An antibody Fv against the Staphylococcus YolD-like protein

This site asks a binder to satisfy acidic, basic and aromatic side chains crowded onto a short helix and its neighboring loops. Covering such a surface strips water from its polar groups, which then need partners that fit the available space. The target is the YolD-like protein of Staphylococcus, possibly just one domain of it. All structures and outcomes here were computed from a model of the interface, and none was measured.

Target sequence: MKVINPDMPVFSEDQLSILNDKITYIMHKNIFCILSYWHNGYIQNIEGLIDRINTLENYIAITKGHDNNEIKIPLNHIVNIDF

Starting Fv: VH: EVKLHQSGAELVNPGASVKISCKAPGYSFKSSTMEWVKQRPGHGLEWIGEINLKKLTTNYNEKFKDKATFTADTSSNTAYMQLSSLTSDDSAVYYCAKAPEFYWGQGTTVTVSS VL: DIELTQSPSSMYASLGERVTITCKASQDISIFLNWFQQKPGKSPKTLIYHADKLMDGVPSRFSGSGSGQDYSLIISSLEFEDMGIYYCLQGKDLPETFGGGTKLELK

Here is the predicted structure of the unmutated complex.
């Protein structure tokens, strides 16, 4: 098991604002993105379309490419979004 | 380079309607929005609105809300803009562009005769 | 509506010259600014999207910079084919809005 970052990420207020702006834009435009997230001590990447945000269960749902594989990622595990 | 192909030029009478088509490559049609833009001589570029190509939801610039109607046919990878109740102010070149990079169509000239 | 102010509105420049065009937004648009080039009788062509991302097939002499309210398009060494009108567009807030354009002419 390769451990790159064993602790969950912590963002400044400015970093969170930029991240929120990116997510809002990506969802509004329905844009393919690369979502980087913390998972069990690793930074993982997934390329896909964001389907929804569930604020009650605190996750973002993303579908990988056109493979119909939906992955739910806790909002506090998101590290970066590139698009 | 992604190329969008728009329908040909239109010469129409006042009060008529036109429907402009915009065909995109199929491989990523549902992955963005189609943007519609108006350009008149001496008047820069104006954003008319957009259609989400997955959800088929629309957003219109308030200036065009009663003028333009967007639809899309995902089976043919084609978006449409209908312009209604045409007047001389509607004479322009109309573009489609696919977000977020804005791959532009070649433009469709609409001329409203007097 | 967010207003984009482009400067200059027109300019003359020589081959090989470094050219800078600016776009100032009336409020923070994060990074959601695109730059387009339009030649007479042609559709616009995207040069830069999201402030600083170079479109595939666009020469590397073009670059973009900025965030928040202040954005620049830079042509490091002007070439003959770079003549035309340059527009910025913000996509942060609806309605999306264009700058008034910058006409670039060769001396």
């Amino acid at each position: 098991m390769k451990v790159i970052n064993p602790d969950m990420p912590v963002f400044s207020e400015d970093q969170l604002s930029i991240l929120n702006d990116k997510i809002t834009y990506i969802m509004h435009k329905n844009i393919f993105c690369i979502l980087s997230y913390w998972h069990n001590g690793y930074i993982q990447n997934i390329e896909g379309l964001i389907d929804r945000i569930n604020t009650l269960e605190n996750y973002i749902a993303i579908t990988k490419g056109h493979d119909n594989n939906e992955i739910k990622i806790p909002l506090n595990h998101i590290v970066n979004i590139d698009f | 380079e992604v190329k969008l192909h728009q329908s040909g030029a239109e010469l129409v009478n006042p009060g008529a309607s036109v429907k402009i088509s915009c065909k995109a490559p199929g491989y990523s049609f549902k992955s963005s929005t189609m943007e519609w833009v108006k350009q008149r001589p001496g008047h820069g570029l104006e954003w008319i609105g957009e259609i989400n190509l997955k959800k088929l939801t629309t957003n219109y610039n308030e200036k065009f809300k009663d003028k333009a109607t967007f639809t899309a046919d995902t089976s043919s990878n084609t978006a449409y803009m209908q312009l209604s109740s045409l007047t001389s102010d509607d004479s322009a070149v109309y573009y489609c562009a696919k977000a977020p990079e804005f791959y532009w169509g070649q433009g469709t000239t609409v001329t409203v005769s007097s | 509506d967010i207003e984009l102010t482009q400067s200059p509105s027109s300019m003359y420049a020589s081959l090989g010259e470094r050219v800078t065009i600016t776009c100032k937004a009336s409020q923070d648009i994060s990074i959601f600014l695109n730059w387009f080039q339009q030649k007479p009788g042609k559709s616009p062509k995207t040069l830069i999207y999201h402030a600083d991302k170079l479109m595939d097939g666009v020469p590397s002499r073009f670059s973009g910079s900025g965030s928040g309210q202040d954005y620049s398009l830079i042509i490091s060494s002007l070439e003959f084919e770079d003549m035309g009108i340059y527009y910025c567009l913000q996509g942060k807030d609806l309605p999306e809005t264009f700058g008034g354009g910058t006409k670039l002419e060769l001396k």

Numbering runs sequentially along each chain. The prefixes H: and L: mark the binder's heavy and light chains, and residues without a prefix belong to the target. Each variant was built on and compared with the baseline, the best design up to that point.

In the starting model, H:Glu35, H:Glu50 and L:Glu96 formed salt bridges with Lys29, while CDR-H1 hydrogen-bonded to Asn30. L:Phe32 lay against Asp21, Lys22, Tyr25 and Phe83, and L:Lys53 paired with Asp82.

H:F102Y left predicted binding about the same, and the baseline stood. This CDR-H3 phenylalanine had no steady target contact, and tyrosine only grazed Lys29. The bridge from L:Lys53 to Asp82 disappeared at no evident net cost.

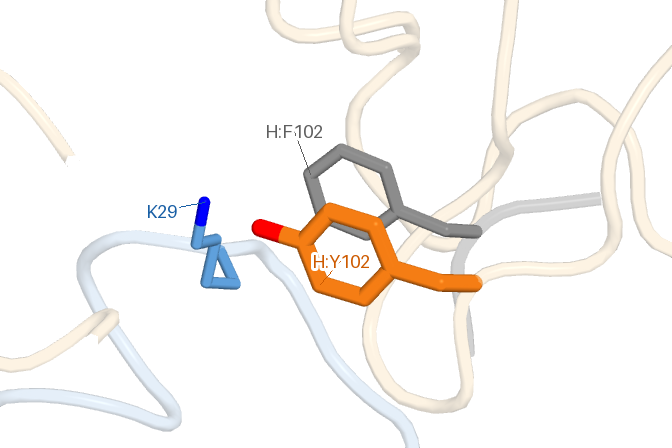
H:F102Y beside Lys29, with the old side chain gray, the new one orange and target residues blue. Here and below, any dashes link polar atoms that lie close in one sampled model; some don't hold up in repeat predictions, and the text doesn't count them.

The variant combining H:T33G, L:F32Y and L:G91S ranked worse and was dropped. Glycine gave up the threonine's packing on Lys29. L:Tyr32 hydrogen-bonded to Asp21 but lost the phenylalanine's contacts with Lys22 and Phe83, while L:Ser91 bonded to Tyr25 and touched Lys29. The pose shifted and H:Glu50 lost its bond to His28, so the new hydrogen bonds apparently did not repay what was given up.

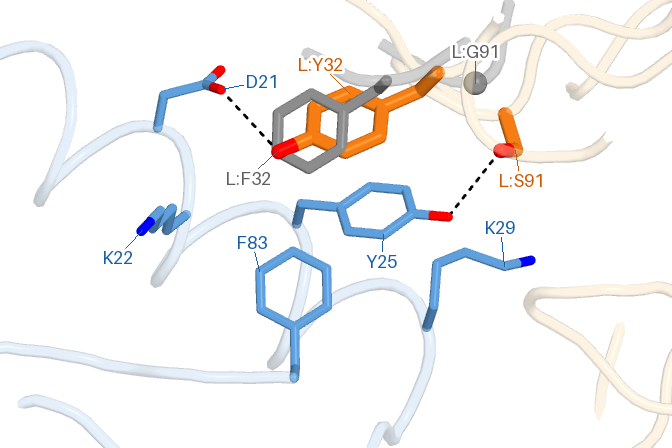
L:F32Y and L:G91S with Asp21, Lys22, Tyr25, Lys29 and Phe83.

On its own, L:G91S was computed to be neutral and was not retained. Serine at this CDR-L3 position brushed Tyr25 as lightly as glycine had, so it was unlikely to be the sole cause of the preceding decline.

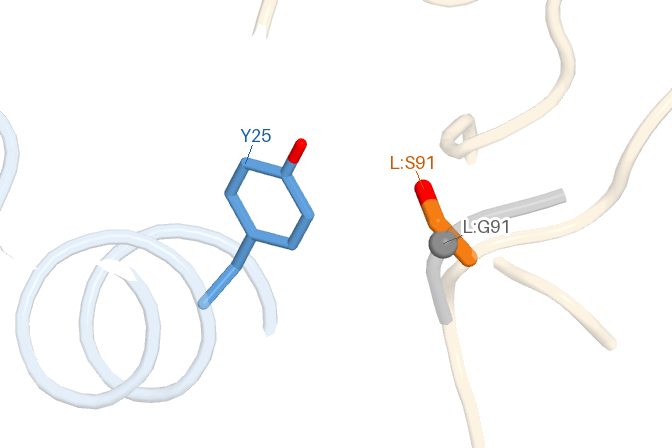
L:G91S next to Tyr25.

Together, H:P100D and L:F32Y were predicted to be unfavorable and were discarded. The CDR-H3 proline had rested on Tyr25 and Ile31, and the CDR-L1 phenylalanine on both target aromatics. Adding polarity to these two nonpolar contacts may have been costly, but the model gave no reliable pose to check.

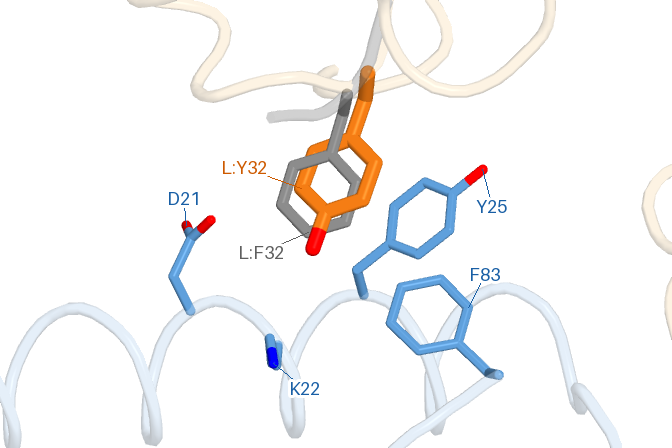
L:F32Y among Asp21, Lys22, Tyr25 and Phe83.

With H:P100G, the Fv was predicted to bind more tightly, and this became the baseline. Glycine kept only faint contact with Tyr25 and Ile31, and L:His50 lost its hold on Tyr25, but H:Thr33 gained a hydrogen bond to the Lys29 backbone. Removing the rigid ring may have let the heavy chain settle better around Lys29.

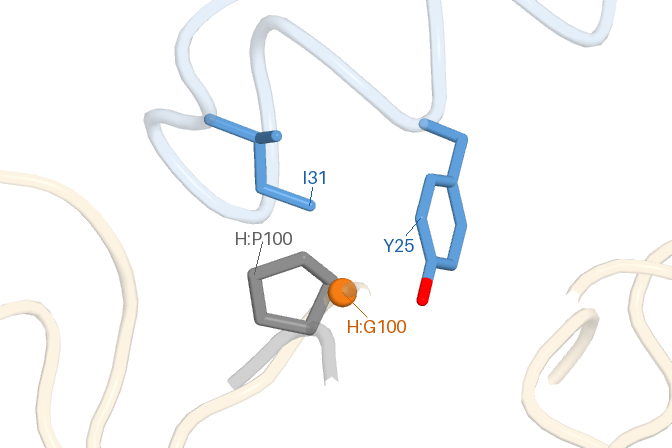
H:P100G with Tyr25 and Ile31.

H:E35A, H:G100R and L:G91K together ranked far worse and were rejected. No trustworthy pose emerged. The set removed one of the acidic partners of Lys29 and replaced two glycines near Tyr25 with long cations, so lost pairing, repulsion and crowding were all plausible causes.

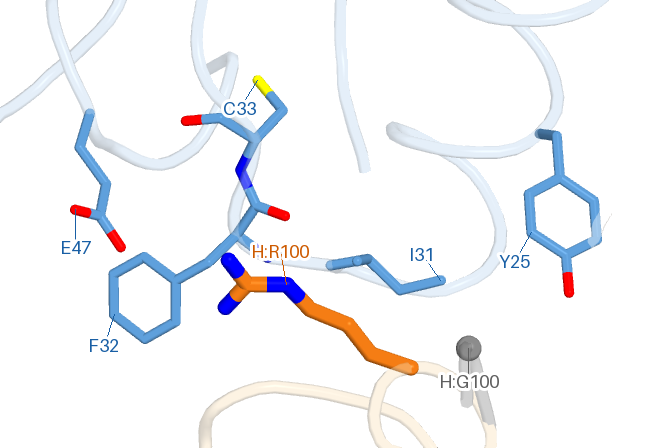
H:G100R with Tyr25, Ile31, Phe32, Cys33 and Glu47, the variant laid onto the earlier design's pose.

The set H:S31T, H:G100L and L:I31V was predicted to be severely damaging and was also dropped, again without a dependable pose. H:Ser31 had skimmed Asn30, and L:Ile31 had packed against Lys22. Leucine was the largest change and may not have fitted beside Tyr25 and Ile31, though it was not tested alone.

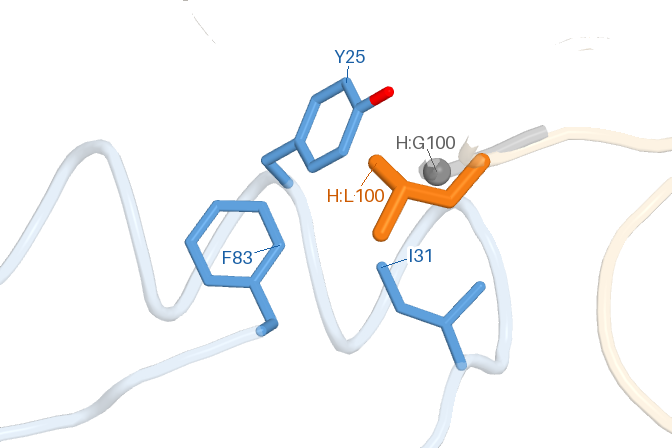
H:G100L with Tyr25, Ile31 and Phe83.

A variant carrying H:S32K, H:N52H and L:F32L was predicted to bind much more weakly, leaving the baseline in place. H:Lys32 lost the serine's backbone pairing with Asn30. H:His52 bonded to Asn30, whereas the asparagine had bonded to the His28 backbone. L:Leu32 kept Tyr25 and Phe83 but no longer reached Asp21. The lost main-chain bonds may have mattered, since they help fix a loop's position.

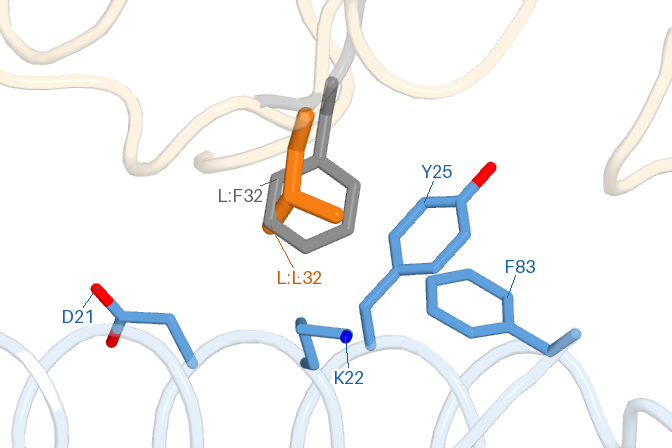
L:F32L with Asp21, Lys22, Tyr25 and Phe83.

Combining H:S32N, H:A99D and L:H50Y was predicted to destabilize the complex, and none was kept. H:Asn32 added side-chain contacts to Asn30, and L:Tyr50 covered Tyr25 as well as Phe83. However, H:Asp99 lost the alanine's packing on Lys29 without forming a salt bridge, and H:Thr33 lost its backbone pairing with that lysine. The looser hold on Lys29 may have outweighed the gains.

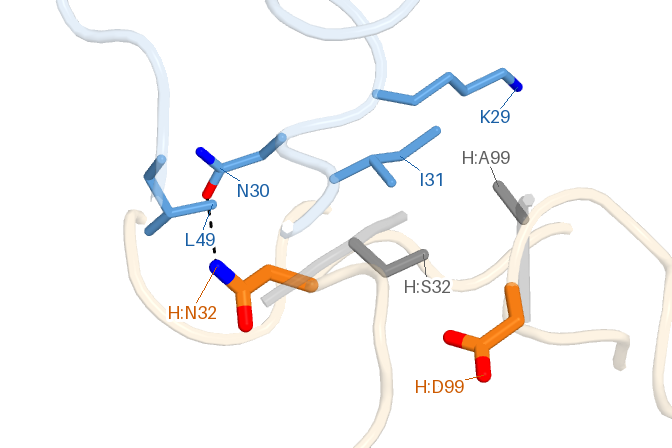
H:S32N and H:A99D with Lys29, Asn30, Ile31 and Leu49.

The pair L:G91R and L:E96D ranked far worse and was set aside. No pose could be assigned with confidence. Aspartate shortened an acid that had reached Lys29, while arginine brought bulk and positive charge close by, and either could have disrupted the lysine's pocket.

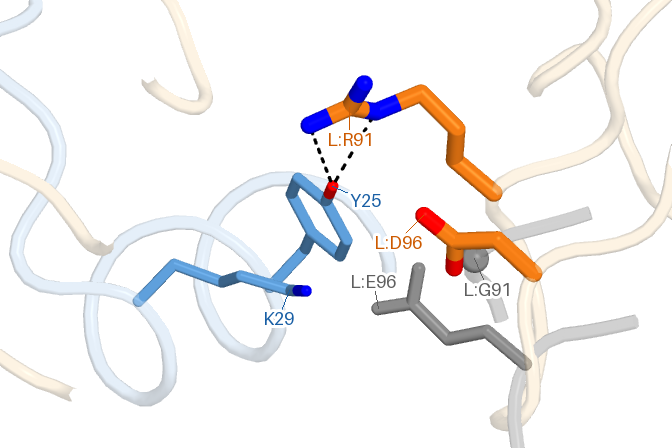
L:G91R and L:E96D with Tyr25 and Lys29.

H:T33V was computed to be unfavorable and was not adopted at this point. Valine, similar in shape to threonine but without the hydroxyl, still packed on Lys29 but lost both hydrogen bonds to its backbone. L:Ser30 and L:Ile31 also let go of Asp21 and Lys22. In this background, new contacts from H:Asn52 and L:His50 seemed insufficient compensation.

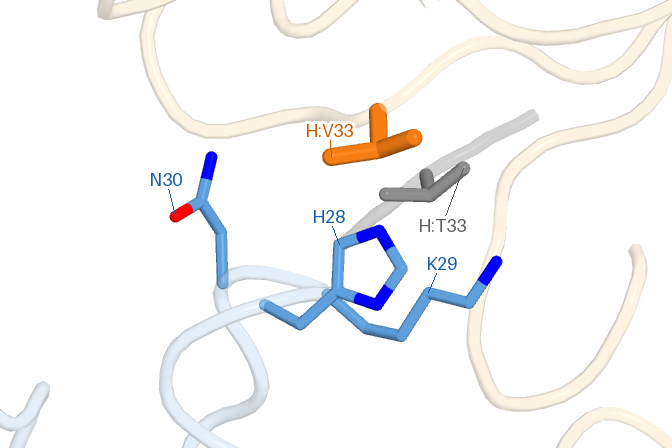
H:T33V with His28, Lys29 and Asn30.

H:S31T was predicted to be tolerated, with no real gain, so serine stayed. Threonine traded a glancing contact with Asn30 for packing on Phe32. This made it a less likely culprit in the earlier set containing H:G100L.

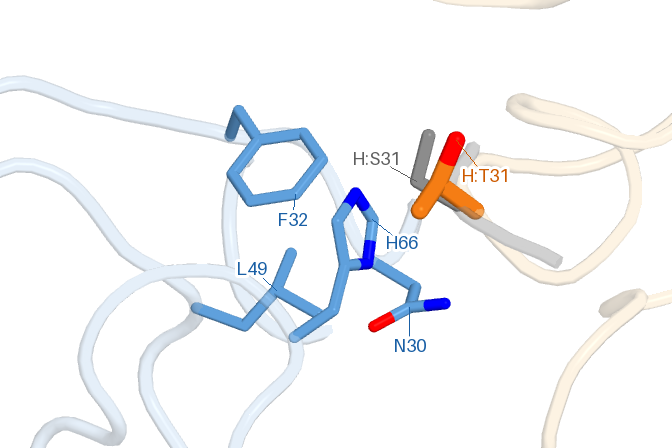
H:S31T with Asn30, Phe32, Leu49 and His66.

H:E101R with L:G91D was predicted to be advantageous, and both entered the baseline. Where glycine had hardly met Tyr25, L:Asp91 packed against it and formed a hydrogen bond. H:Glu101 had made no steady contact, and arginine just reached Phe83. L:Lys53 lost its bridge to Asp82. The Tyr25 bond was the clearest structural gain, but the charge reversal in CDR-H3 may also have helped.

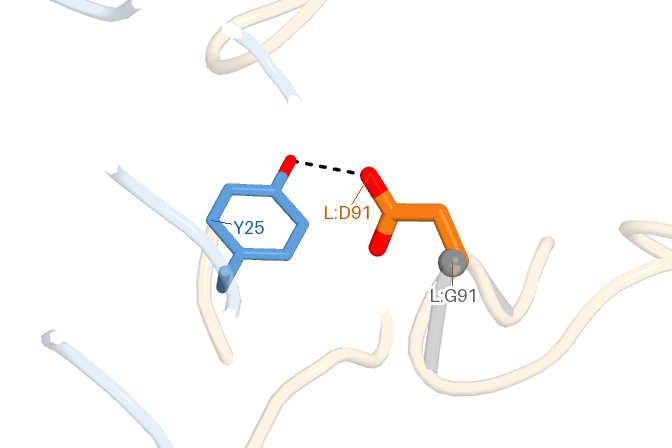
L:G91D beside Tyr25.

The combination of H:T33E, H:A99V and L:K92R was computed to be strongly unfavorable and went no further. H:Glu33 and H:Val99 still packed on Lys29, but the glutamate lost the threonine's side-chain hydrogen bond and made no salt bridge. L:Arg92 remained as marginal to Asp21 as lysine had been. H:Glu50 and H:Asn52 both lost their bonds to His28, suggesting that the larger residues disturbed the fit around Lys29.

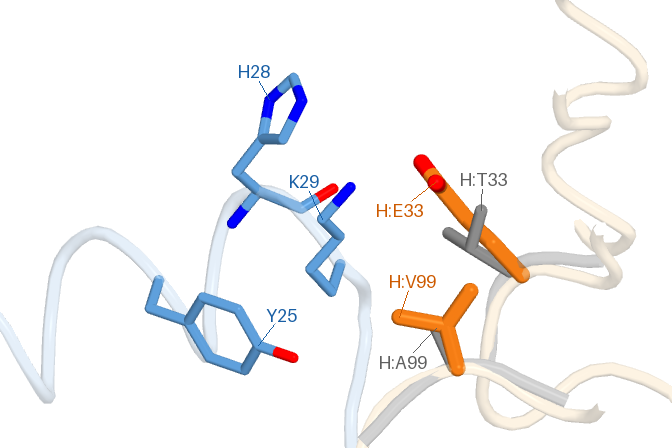
H:T33E and H:A99V with Tyr25, His28 and Lys29.

With H:T33D, H:K54R and L:D91L, predicted binding was far weaker, and the baseline held. Like glutamate, H:Asp33 lost the side-chain bond to the Lys29 backbone and gained no salt bridge. L:Leu91 packed on Tyr25 but could not hydrogen-bond to it. H:Arg54 extended from Asn30 to Leu49, and H:Arg101 paired with Asp82, yet these additions apparently could not offset the losses.

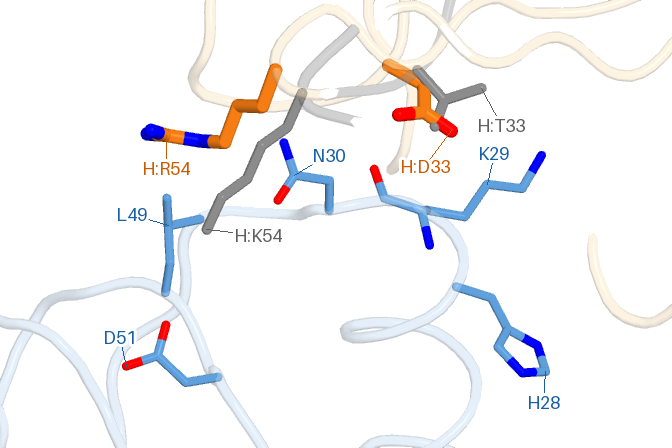
H:T33D and H:K54R with His28, Lys29, Asn30, Leu49 and Asp51.

H:K30R alone ranked about level with the baseline and was not taken up. Both residues made the same backbone hydrogen bond to Asn30, consistent with a contact indifferent to which cation was present.

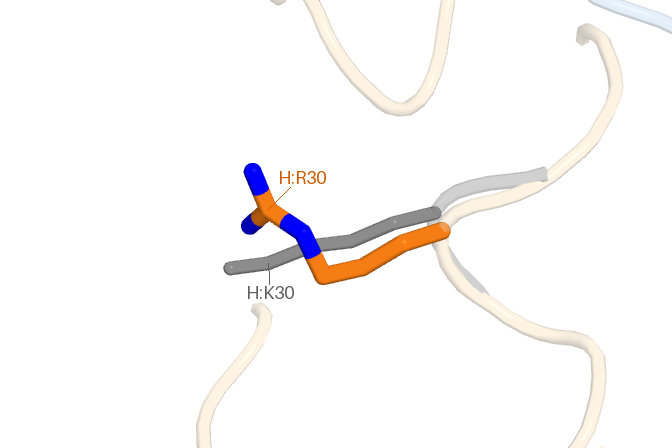
H:K30R, with no target residue close enough to be drawn.

The variant joining H:F29Y, H:K30R and H:T33V was predicted to stabilize the complex and became the baseline. Neither aromatic at H:29 made steady target contact. H:Arg30 now paired its backbone with Phe32 instead of bonding to Asn30, and H:Val33 kept only its packing on Lys29. Meanwhile H:Ser31 bonded to the Lys29 backbone, H:Ser32 gained a bond to Asn30, and H:Arg101 bridged to Asp82, although H:Asn52 and H:Lys54 lost contacts. A rearranged CDR-H1 may have made the threonine hydroxyl dispensable, but no single mutation could be credited.

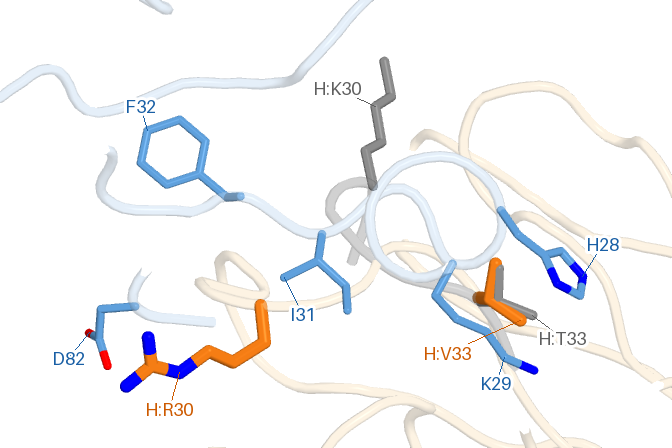
H:K30R and H:T33V with His28, Lys29, Ile31, Phe32 and Asp82, the old binder laid onto the new pose.

L:L94I made no appreciable difference to predicted binding, and leucine was retained. Both isomers packed against His28 from CDR-L3.

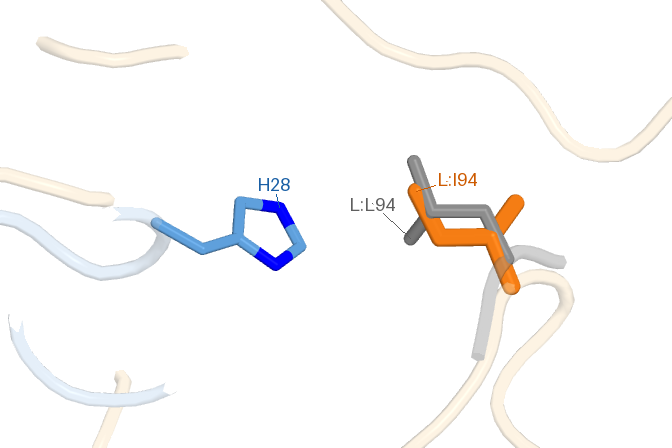
L:L94I against His28.

The best design overall carried H:F29Y, H:K30R, H:T33V, H:P100G, H:E101R and L:G91D. It ranked far better than the start, and its interface was modelled with confidence.

Final Fv: VH: EVKLHQSGAELVNPGASVKISCKAPGYSYRSSVMEWVKQRPGHGLEWIGEINLKKLTTNYNEKFKDKATFTADTSSNTAYMQLSSLTSDDSAVYYCAKAGRFYWGQGTTVTVSS VL: DIELTQSPSSMYASLGERVTITCKASQDISIFLNWFQQKPGKSPKTLIYHADKLMDGVPSRFSGSGSGQDYSLIISSLEFEDMGIYYCLQDKDLPETFGGGTKLELK

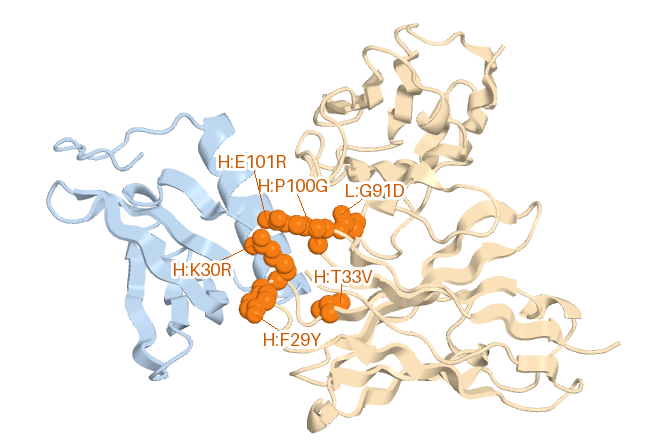
The whole final complex, with the target pale blue, the binder pale orange and side chains that differ from the start as orange spheres.

The predictions favored a binder built around Lys29, with H:Glu35, H:Glu50 and L:Glu96 supplying charge and compact residues at H:33 and H:99 supplying packing. Along the adjoining loop, they favored CDR-H1 hydrogen bonds to Lys29, Asn30 and Phe32, with serine at H:32. Threonine was preferred at H:33 in a direct comparison, and valine came out ahead only alongside other CDR-H1 mutations.

Around Tyr25, the preferred arrangement was phenylalanine at L:32, glycine at H:100 and a short hydrogen-bond acceptor, aspartate, at L:91. That aspartate arrived with H:Arg101, which eventually engaged Asp82 and the Phe83 backbone. The conservative swaps at H:31, H:102 and L:94 offered little.

The predictions argued against altering the glutamates at H:35 and L:96, adding acids at H:33 or H:99, enlarging H:100, replacing L:Phe32, or putting cations or leucine at L:91. These warnings came from combined mutations, so they apply more firmly to those combinations than to any one residue.